Our target is a GIY-YIG nuclease family protein from Bacteroidota, or possibly one domain of it. The site we are looking at brings together a helix, neighbouring strands and an acidic stretch near the C-terminus. The binder is a nanobody, numbered sequentially along its chain rather than by an antibody scheme.

Here is the target: MNFYVYIIYSTSRNIFYTGISTNPIKRLQYHNNAKDGFTSHGRPWQLLWSTYIGSRSDAEALEKKIKNLSQQRKIHFMKKYHDGIYDAELFNSLKS

And here is the starting nanobody: DVQLVESGGGLVQPGGSLRLSCAASESILKNYAMAWYRQGPGEQRELVAVIRIYGRTNYADSVKGRFTISRDNAKNMVYLLMSNLRPEDTAVYYCNRVDGDPWGQGTQVTVSS

A model of the two together, with the target as the first chain:
Amino acid sequence: MNFYVYIIYSTSRNIFYTGISTNPIKRLQYHNNAKDGFTSHGRPWQLLWSTYIGSRSDAEALEKKIKNLSQQRKIHFMKKYHDGIYDAELFNSLKS
Amino acid sequence: DVQLVESGGGLVQPGGSLRLSCAASESILKNYAMAWYRQGPGEQRELVAVIRIYGRTNYADSVKGRFTISRDNAKNMVYLLMSNLRPEDTAVYYCNRVDGDPWGQGTQVTVSS
Repeated sequence: MNFYVYIIYSTSRNIFYTGISTNPIKRLQYHNNAKDGFTSHGRPWQLLWSTYIGSRSDAEALEKKIKNLSQQRKIHFMKKYHDGIYDAELFNSLKS
Repeated sequence: DVQLVESGGGLVQPGGSLRLSCAASESILKNYAMAWYRQGPGEQRELVAVIRIYGRTNYADSVKGRFTISRDNAKNMVYLLMSNLRPEDTAVYYCNRVDGDPWGQGTQVTVSS
């Protein structure tokens, strides 16, 4: 099992979305092309952070934990696990 | 804005090797995960390889074991070393940030006997 947890950010809506996927970068393309569903309203999305977990169940557990965090707590979480950051300039702009 | 220029493509026989280069106009690549993409004739652009800010890499299954992505932040360069090339690797190859826009012109790789 090759599941990741990922966090994407909408610059147009200033919101985060958390999900799981075996391929977060390909999943980002799906979100940016979606015409319906929750994420269609936040396009364009940027991949901000991801981490490899392994099993689906462990990835789902972490996903649930992250989804329950406030926006500021999500930022703190990503700072603690900064190896997962894809775009340091975007991330630093969100901390202020 | 940063401009990205791909180079190093060409015509090569099956089994051959090429190294693609991606040059940035400014020294900011260290702040981004970088990727190589490719687009074959009549196909959609697909992700080939990713190198993250701290050096971890990921590859499409079709190129694992044959392609190597690397970066040199001091030179503002990203590379793709392609080995054991096959006709299906024929494409225009592009370098970009993972979720980047806009795209460069790319560099053509043609694998033909």

All the structures and binding outcomes we discuss come from computation; none is measured.

At the start, the nanobody's CDR1 pairs backbone to backbone with target Tyr86 and Ala88. CDR2 covers target His82 through Ala88, while CDR3 reaches target Ile25, Leu28, Leu47 and Tyr86. Each round makes mutations in the nanobody and compares the result with the parent, the best design so far.

We begin with Y32H + V50I + R97T. Tyr32 in CDR1 lies against target Asp87 and hydrogen-bonds to Glu89, Val50 in CDR2 touches target Ile25, and Arg97 in CDR3 grazes target Asp87. The variant ranks worse. It cannot be placed reliably on the target, so we have no new contacts to explain why.

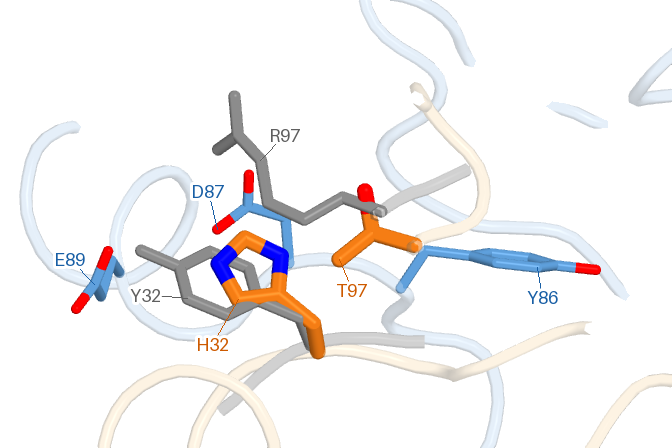
Y32H and R97T beside target Tyr86, Asp87 and Glu89, with old side chains gray, new ones orange and target residues blue. Dashes in these pictures mark polar contacts in a single prediction; some don't hold up in repeat predictions, and the text doesn't count them.

Round two is A33I + D99Y. Ala33 in CDR1 sits against target Tyr86 and pairs with its backbone; Asp99 in CDR3 touches target Leu28 and hydrogen-bonds to the target's Leu47 backbone. This pair is predicted to be very damaging. No dependable pose emerges, and crowding by the larger side chains is only a guess.

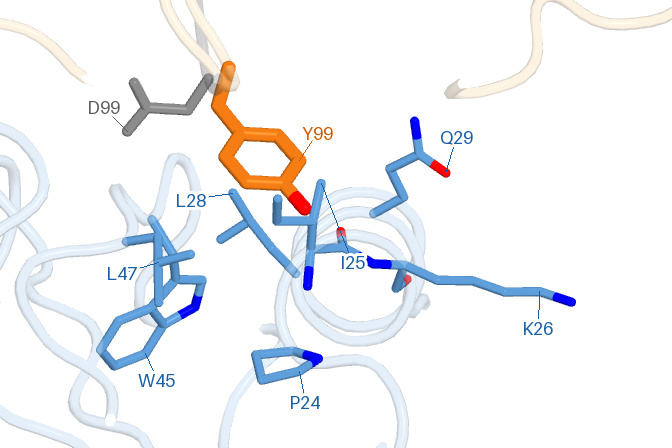
D99Y, laid onto the parent's pose, near target Ile25, Leu28, Trp45 and Leu47.

Next comes N31V + Y32W + N58D. Asn31 pairs with the backbone of target Ala88 and, like Tyr32, hydrogen-bonds to target Glu89, while Asn58 in CDR2 bonds to target Tyr4. The design ranks far lower, again with its placement uncertain. Disturbing several polar contacts together may be too much.

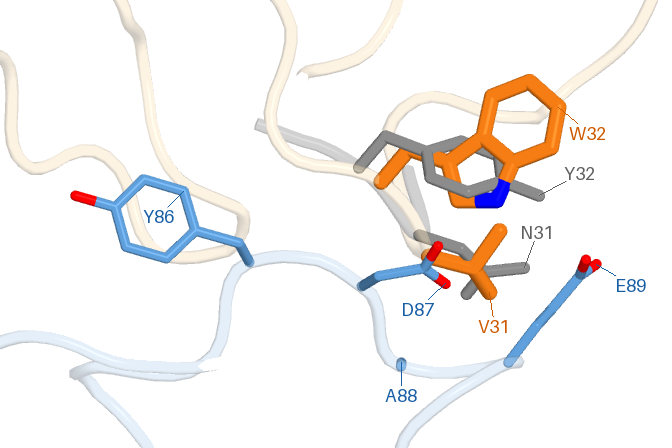
N31V and Y32W alongside target Tyr86 through Glu89.

Round four, still on the starting design, is Y32F + D99Q. It removes the Tyr32 hydroxyl near target Glu89 and replaces the acid beside target Leu28 and Leu47. The result ranks better and becomes the parent. Phe32 rests against target Asp87 and Glu89. Gln99 keeps the backbone hydrogen bond and lies along target Gln46 and Leu47, although binder Arg56 loses its salt bridge to target Asp83. A longer, neutral amide plausibly suits this strand better than a short acid.

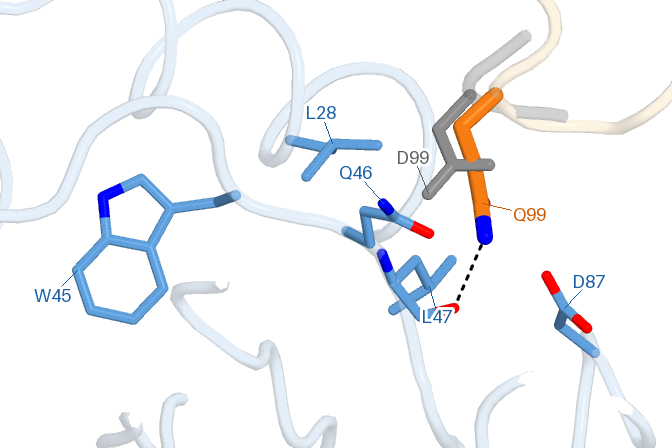
D99Q among target Leu28, Trp45, Gln46 and Leu47.

Now take R52F + Y54K + V98I. In CDR2, Arg52 hydrogen-bonds to the target's Ser50 backbone and leans on its Tyr86, and Tyr54 covers target His82 and Asp83. Val98 in CDR3 touches target Ile25 and Tyr86. The ranking is about the same, so the parent stays. Phe52 and Ile98 preserve the nonpolar contacts, but Lys54 only brushes its neighbours. Gains and losses could be cancelling.

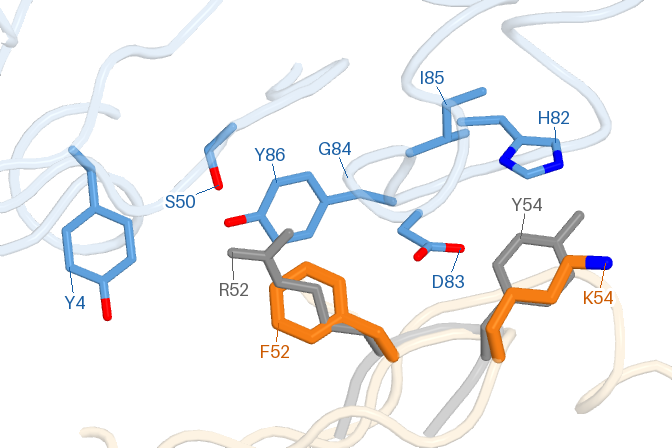
R52F and Y54K near target Ser50, His82, Asp83 and Tyr86.

Round six, A33W + V50Y, puts aromatic rings where Ala33 meets target Tyr86 and Val50 meets target Ile25. It is predicted to weaken binding. Trp33 adds contacts with target Gly84 and Ile85, and binder Arg52 and Arg56 form salt bridges to target Asp83. But Tyr50 finds no steady partner, and the binder's framework Leu47 leaves target Ile25. Losing that hydrophobic cover may outweigh the additions.

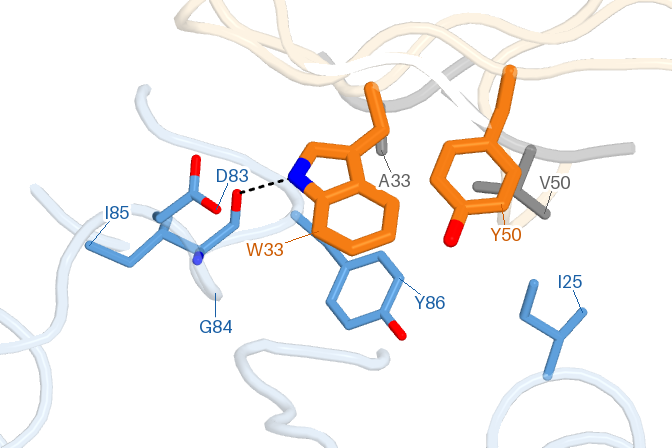
A33W and V50Y with target Ile25, Gly84, Ile85 and Tyr86.

What about N31S + F32Y + Y54L? Asn31 and Phe32 line target Asp87 through Glu89, and Tyr54 lies over target His82 and Asp83. These mutations are predicted to be tolerated, with no gain to carry forward. Ser31 keeps the backbone pairing and hydrogen-bonds to target Glu89, Tyr32 keeps the ring's contacts, and Leu54 touches target Asp83, which regains its salt bridge with binder Arg56. Backbone pairing probably leaves some freedom in the side chain at 31.

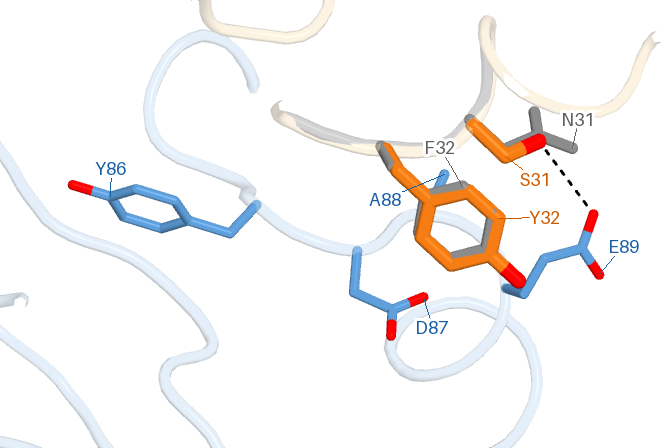
N31S and F32Y facing target Asp87, Ala88 and Glu89.

In round eight, N58E + V98D brings acids to where Asn58 bonds to target Tyr4 and Val98 touches target Ile25 and Tyr86. This one ranks lower. Glu58 keeps the hydrogen bond, but Asp98 loses target Tyr86, and binder Val50 comes away from target Ile25. The likely cost is a charge pressed against a nonpolar patch, shedding water with little in return.

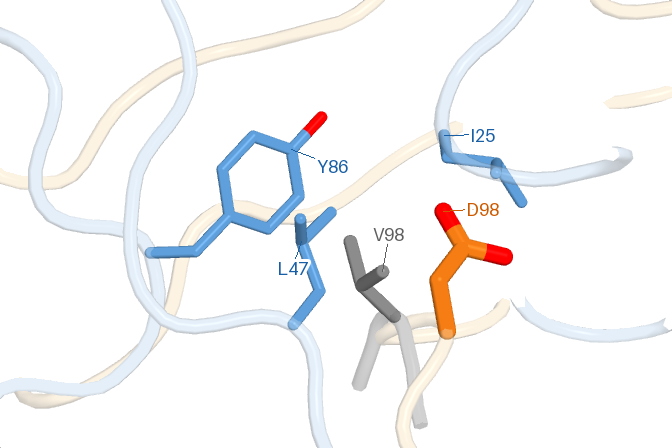
V98D beside target Ile25, Leu47 and Tyr86.

Then we have I53W + V98F. Ile53 in CDR2 contacts target Ile85 and Tyr86, and Val98 shares that tyrosine. The pair is expected to reduce affinity sharply. There is no trustworthy pose to inspect; the rings may be too bulky, but we cannot say which matters.

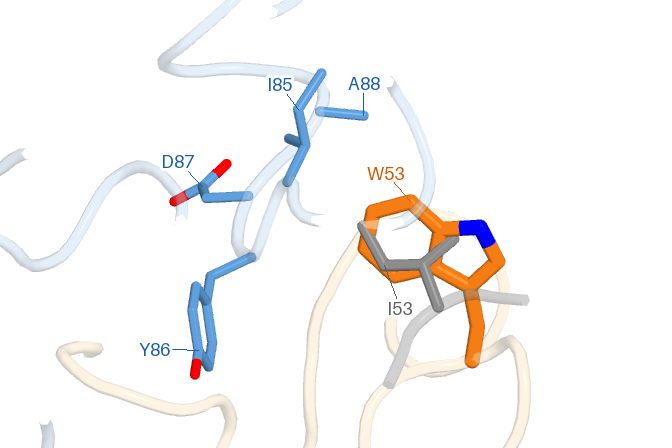
I53W next to target Ile85 through Ala88.

Round ten is A33T + I53V, changing the alanine paired with target Tyr86 and the isoleucine over target Ile85 and Tyr86. It ranks worse. Thr33 adds a hydrogen bond to the target's Tyr86 backbone, while Val53 no longer reaches target Ile85 and binder Asn31 loses target Glu89. Every larger residue tried at 33 has come in a lower-ranking design, which suggests limited room, though none was tried alone.

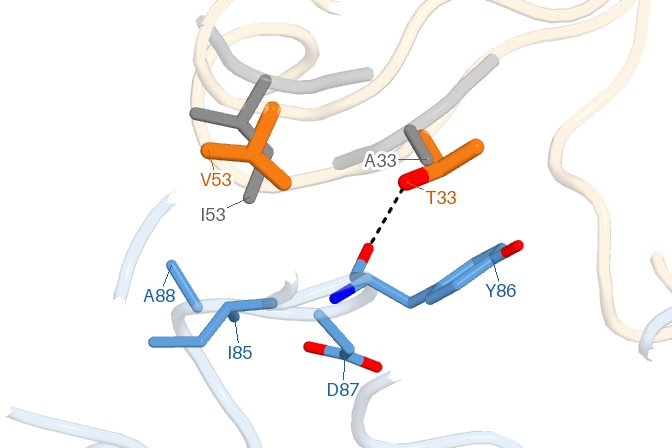
A33T and I53V by target Ile85, Tyr86 and Asp87.

Consider F32R + V50I + Y54E. Phe32 lies against target Asp87 and Glu89, Val50 against target Ile25, and Tyr54 against target His82 and Asp83. The combination is predicted to be damaging. Arg32 does form a salt bridge with target Asp87, and Ile50 extends to target Tyr86, but Glu54 makes almost no contact. Trading a ring for an acid beside target Asp83 may cost more than the salt bridge returns.

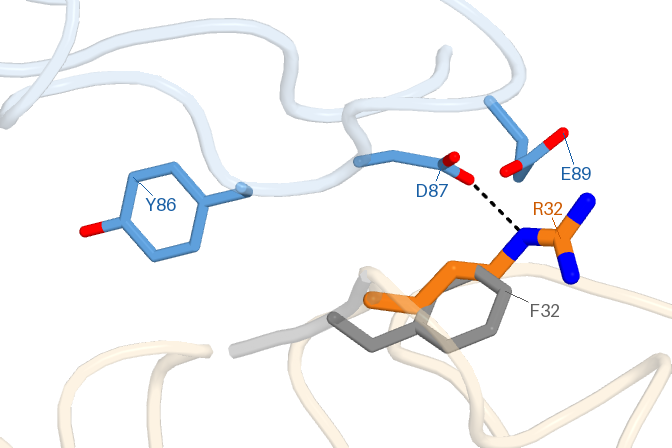
F32R with target Tyr86, Asp87 and Glu89.

Round twelve is V98L + Q99F. Val98 spans target Ile25 and Tyr86, and Gln99 runs along target Gln46 and Leu47. The variant ranks lower than the parent. Leu98 keeps the same partners, but Phe99 moves to target Ile25 and Leu28 and gives up the backbone hydrogen bond, while binder Leu47 loses target Ile25. I read this as a preference for a hydrogen-bonding side chain that fits along the strand.

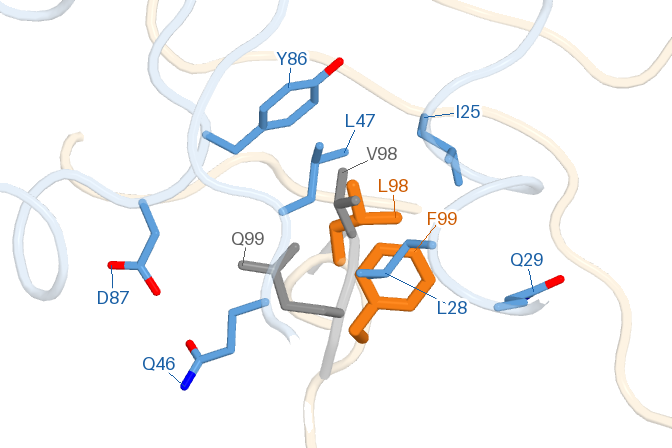
V98L and Q99F among target Ile25, Leu28, Gln46, Leu47 and Tyr86.

Next is L29F + R52F + V98I. Leu29 in CDR1 has no lasting target contact, Arg52 reaches target Ser50 and Tyr86, and Val98 meets target Ile25 and Tyr86. This set is predicted to strengthen binding, and it becomes the parent. Phe52 covers target Gly84 and Tyr86, Ile98 keeps the valine's partners, and Gln99 gains target Leu28 and a hydrogen bond to the target's Trp45 backbone. Binder Val50 and Ile53 lose contacts, and Phe29 stays off the interface. Round five also had R52F + V98I, so either keeping Tyr54 matters or Phe29 helps indirectly.

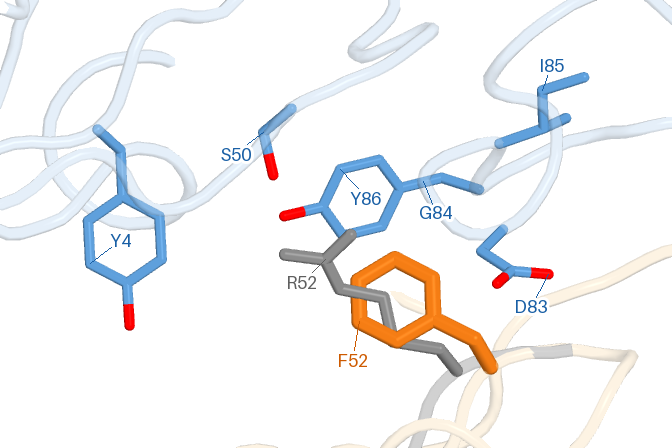
R52F near target Ser50, Gly84 and Tyr86.

Round fourteen is Y54L + R56P. In this parent, Tyr54 touches target His82, and Arg56 in CDR2 hydrogen-bonds to the target's Ser50 backbone. The result ranks far worse. Leu54 contacts target Asp83, which Pro56 merely skims. Since Leu54 was tolerated earlier, suspicion falls on proline, whose rigid backbone may distort the loop.

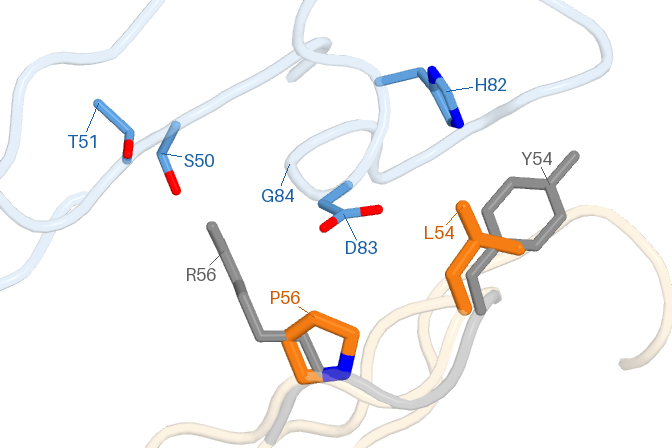
Y54L and R56P beside target Ser50, His82 and Asp83.

Staying in CDR2, we have F52K + Y54N + R56D. Phe52 covers target Gly84 and Tyr86, with Tyr54 at target His82 and Arg56 at target Ser50. Binding is predicted to weaken greatly. Lys52 hydrogen-bonds to target Ser50, but Asn54 and Asp56 make little or no contact. The pose shifts, and binder Ile98 loses target Ile25 and Tyr86 as binder Val50 takes them up. Repulsion between Asp56 and target Asp83 is one possible cause.

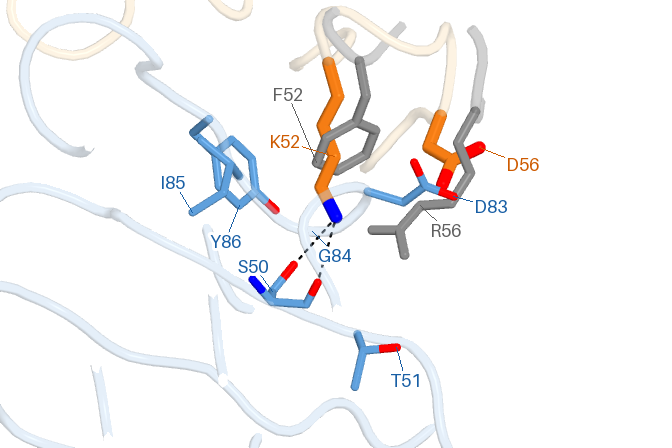
F52K and R56D with target Ser50, Asp83, Gly84 and Tyr86.

Round sixteen is R56Y + N58Y + I98M. Arg56 bonds to the target's Ser50 backbone, Asn58 now only grazes target Tyr4, and Ile98 bridges target Ile25 and Tyr86. The design ranks much lower. Its position on the target is unresolved, so contacts cannot tell us whether the new rings or the flexible methionine are responsible.

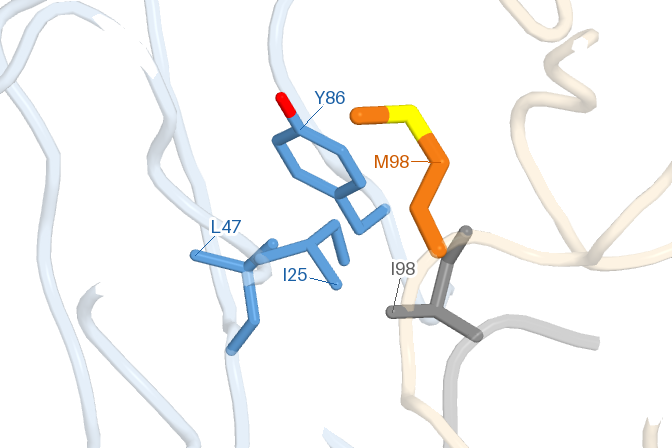
I98M by target Ile25, Leu47 and Tyr86.

Now take R56S + N58I + D101E. Again Arg56 starts at target Ser50 and Asn58 at the edge of target Tyr4, while Asp101 in CDR3 has no consistent partner on the target. The mutations are predicted to be advantageous and are carried forward. Ile58 settles against target Tyr4, Ser56 just brushes target Asp83, and binder Tyr54 regains that aspartate. Glu101 remains off the interface. Hydrophobic contact at 58 is a plausible reason, though its contribution is not isolated.

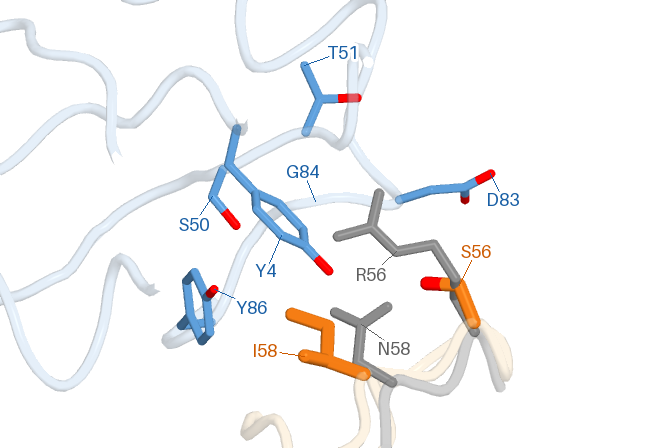
R56S and N58I near target Tyr4, Ser50 and Asp83.

Round eighteen is F32Y + F52K. Phe32 rests on target Asp87 and Glu89, and Phe52 on target Gly84, Ile85 and Tyr86. The variant ranks about level, and the parent stays. Tyr32 keeps its partners, while Lys52 trades target Ile85 for hydrogen bonds to target Ser50, apparently an even exchange. That suggests lysine alone does not explain round fifteen.

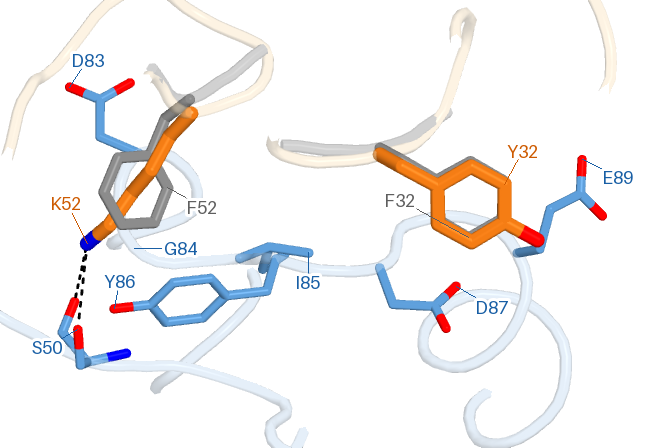
F32Y and F52K with target Ser50, Ile85, Tyr86, Asp87 and Glu89.

The best design overall is therefore the one from round seventeen, carrying L29F + Y32F + R52F + R56S + N58I + V98I + D99Q + D101E. It ranks far better than the start, and its predicted interface is moderately confident.

Here is its sequence: DVQLVESGGGLVQPGGSLRLSCAASESIFKNFAMAWYRQGPGEQRELVAVIFIYGSTIYADSVKGRFTISRDNAKNMVYLLMSNLRPEDTAVYYCNRIQGEPWGQGTQVTVSS

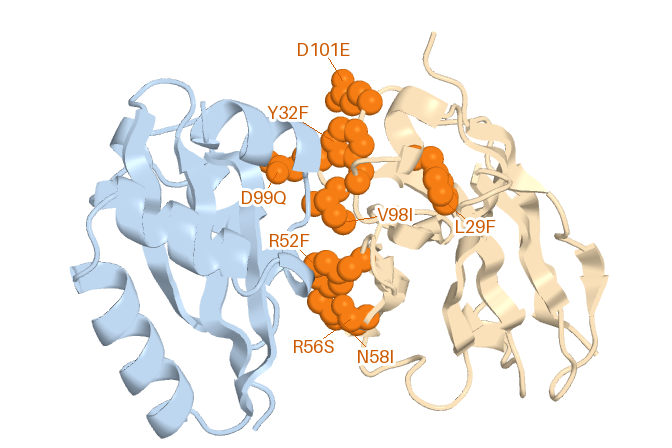
The whole final complex, with the target pale blue, the binder pale orange and side chains that differ from the start as orange spheres.

So what does this target want? The predictions favor a binder whose residues 31 and 33 pair with the backbone of target Ala88 and Tyr86, with alanine at 33 and phenylalanine or tyrosine at 32. They favor hydrophobic cover, with Ile98 across target Ile25 and Tyr86, framework Leu47 on that isoleucine, and Ile58 on target Tyr4. Position 52 should lie over target Tyr86, as phenylalanine or lysine does. Around this core they favor Gln99 hydrogen-bonding to the target's Trp45 and Leu47 backbone, Tyr54 over target His82 and Asp83, and a small serine at 56.

The cautions are inferences, because every round combined mutations. The predictions disfavor larger residues at 33, large rings at 50, 53, 98 or 99, an acid at 54, 56 or 98, and proline at 56. And an extra salt bridge or hydrogen bond is no guarantee of a higher rank, especially when close nonpolar contact is lost along the way.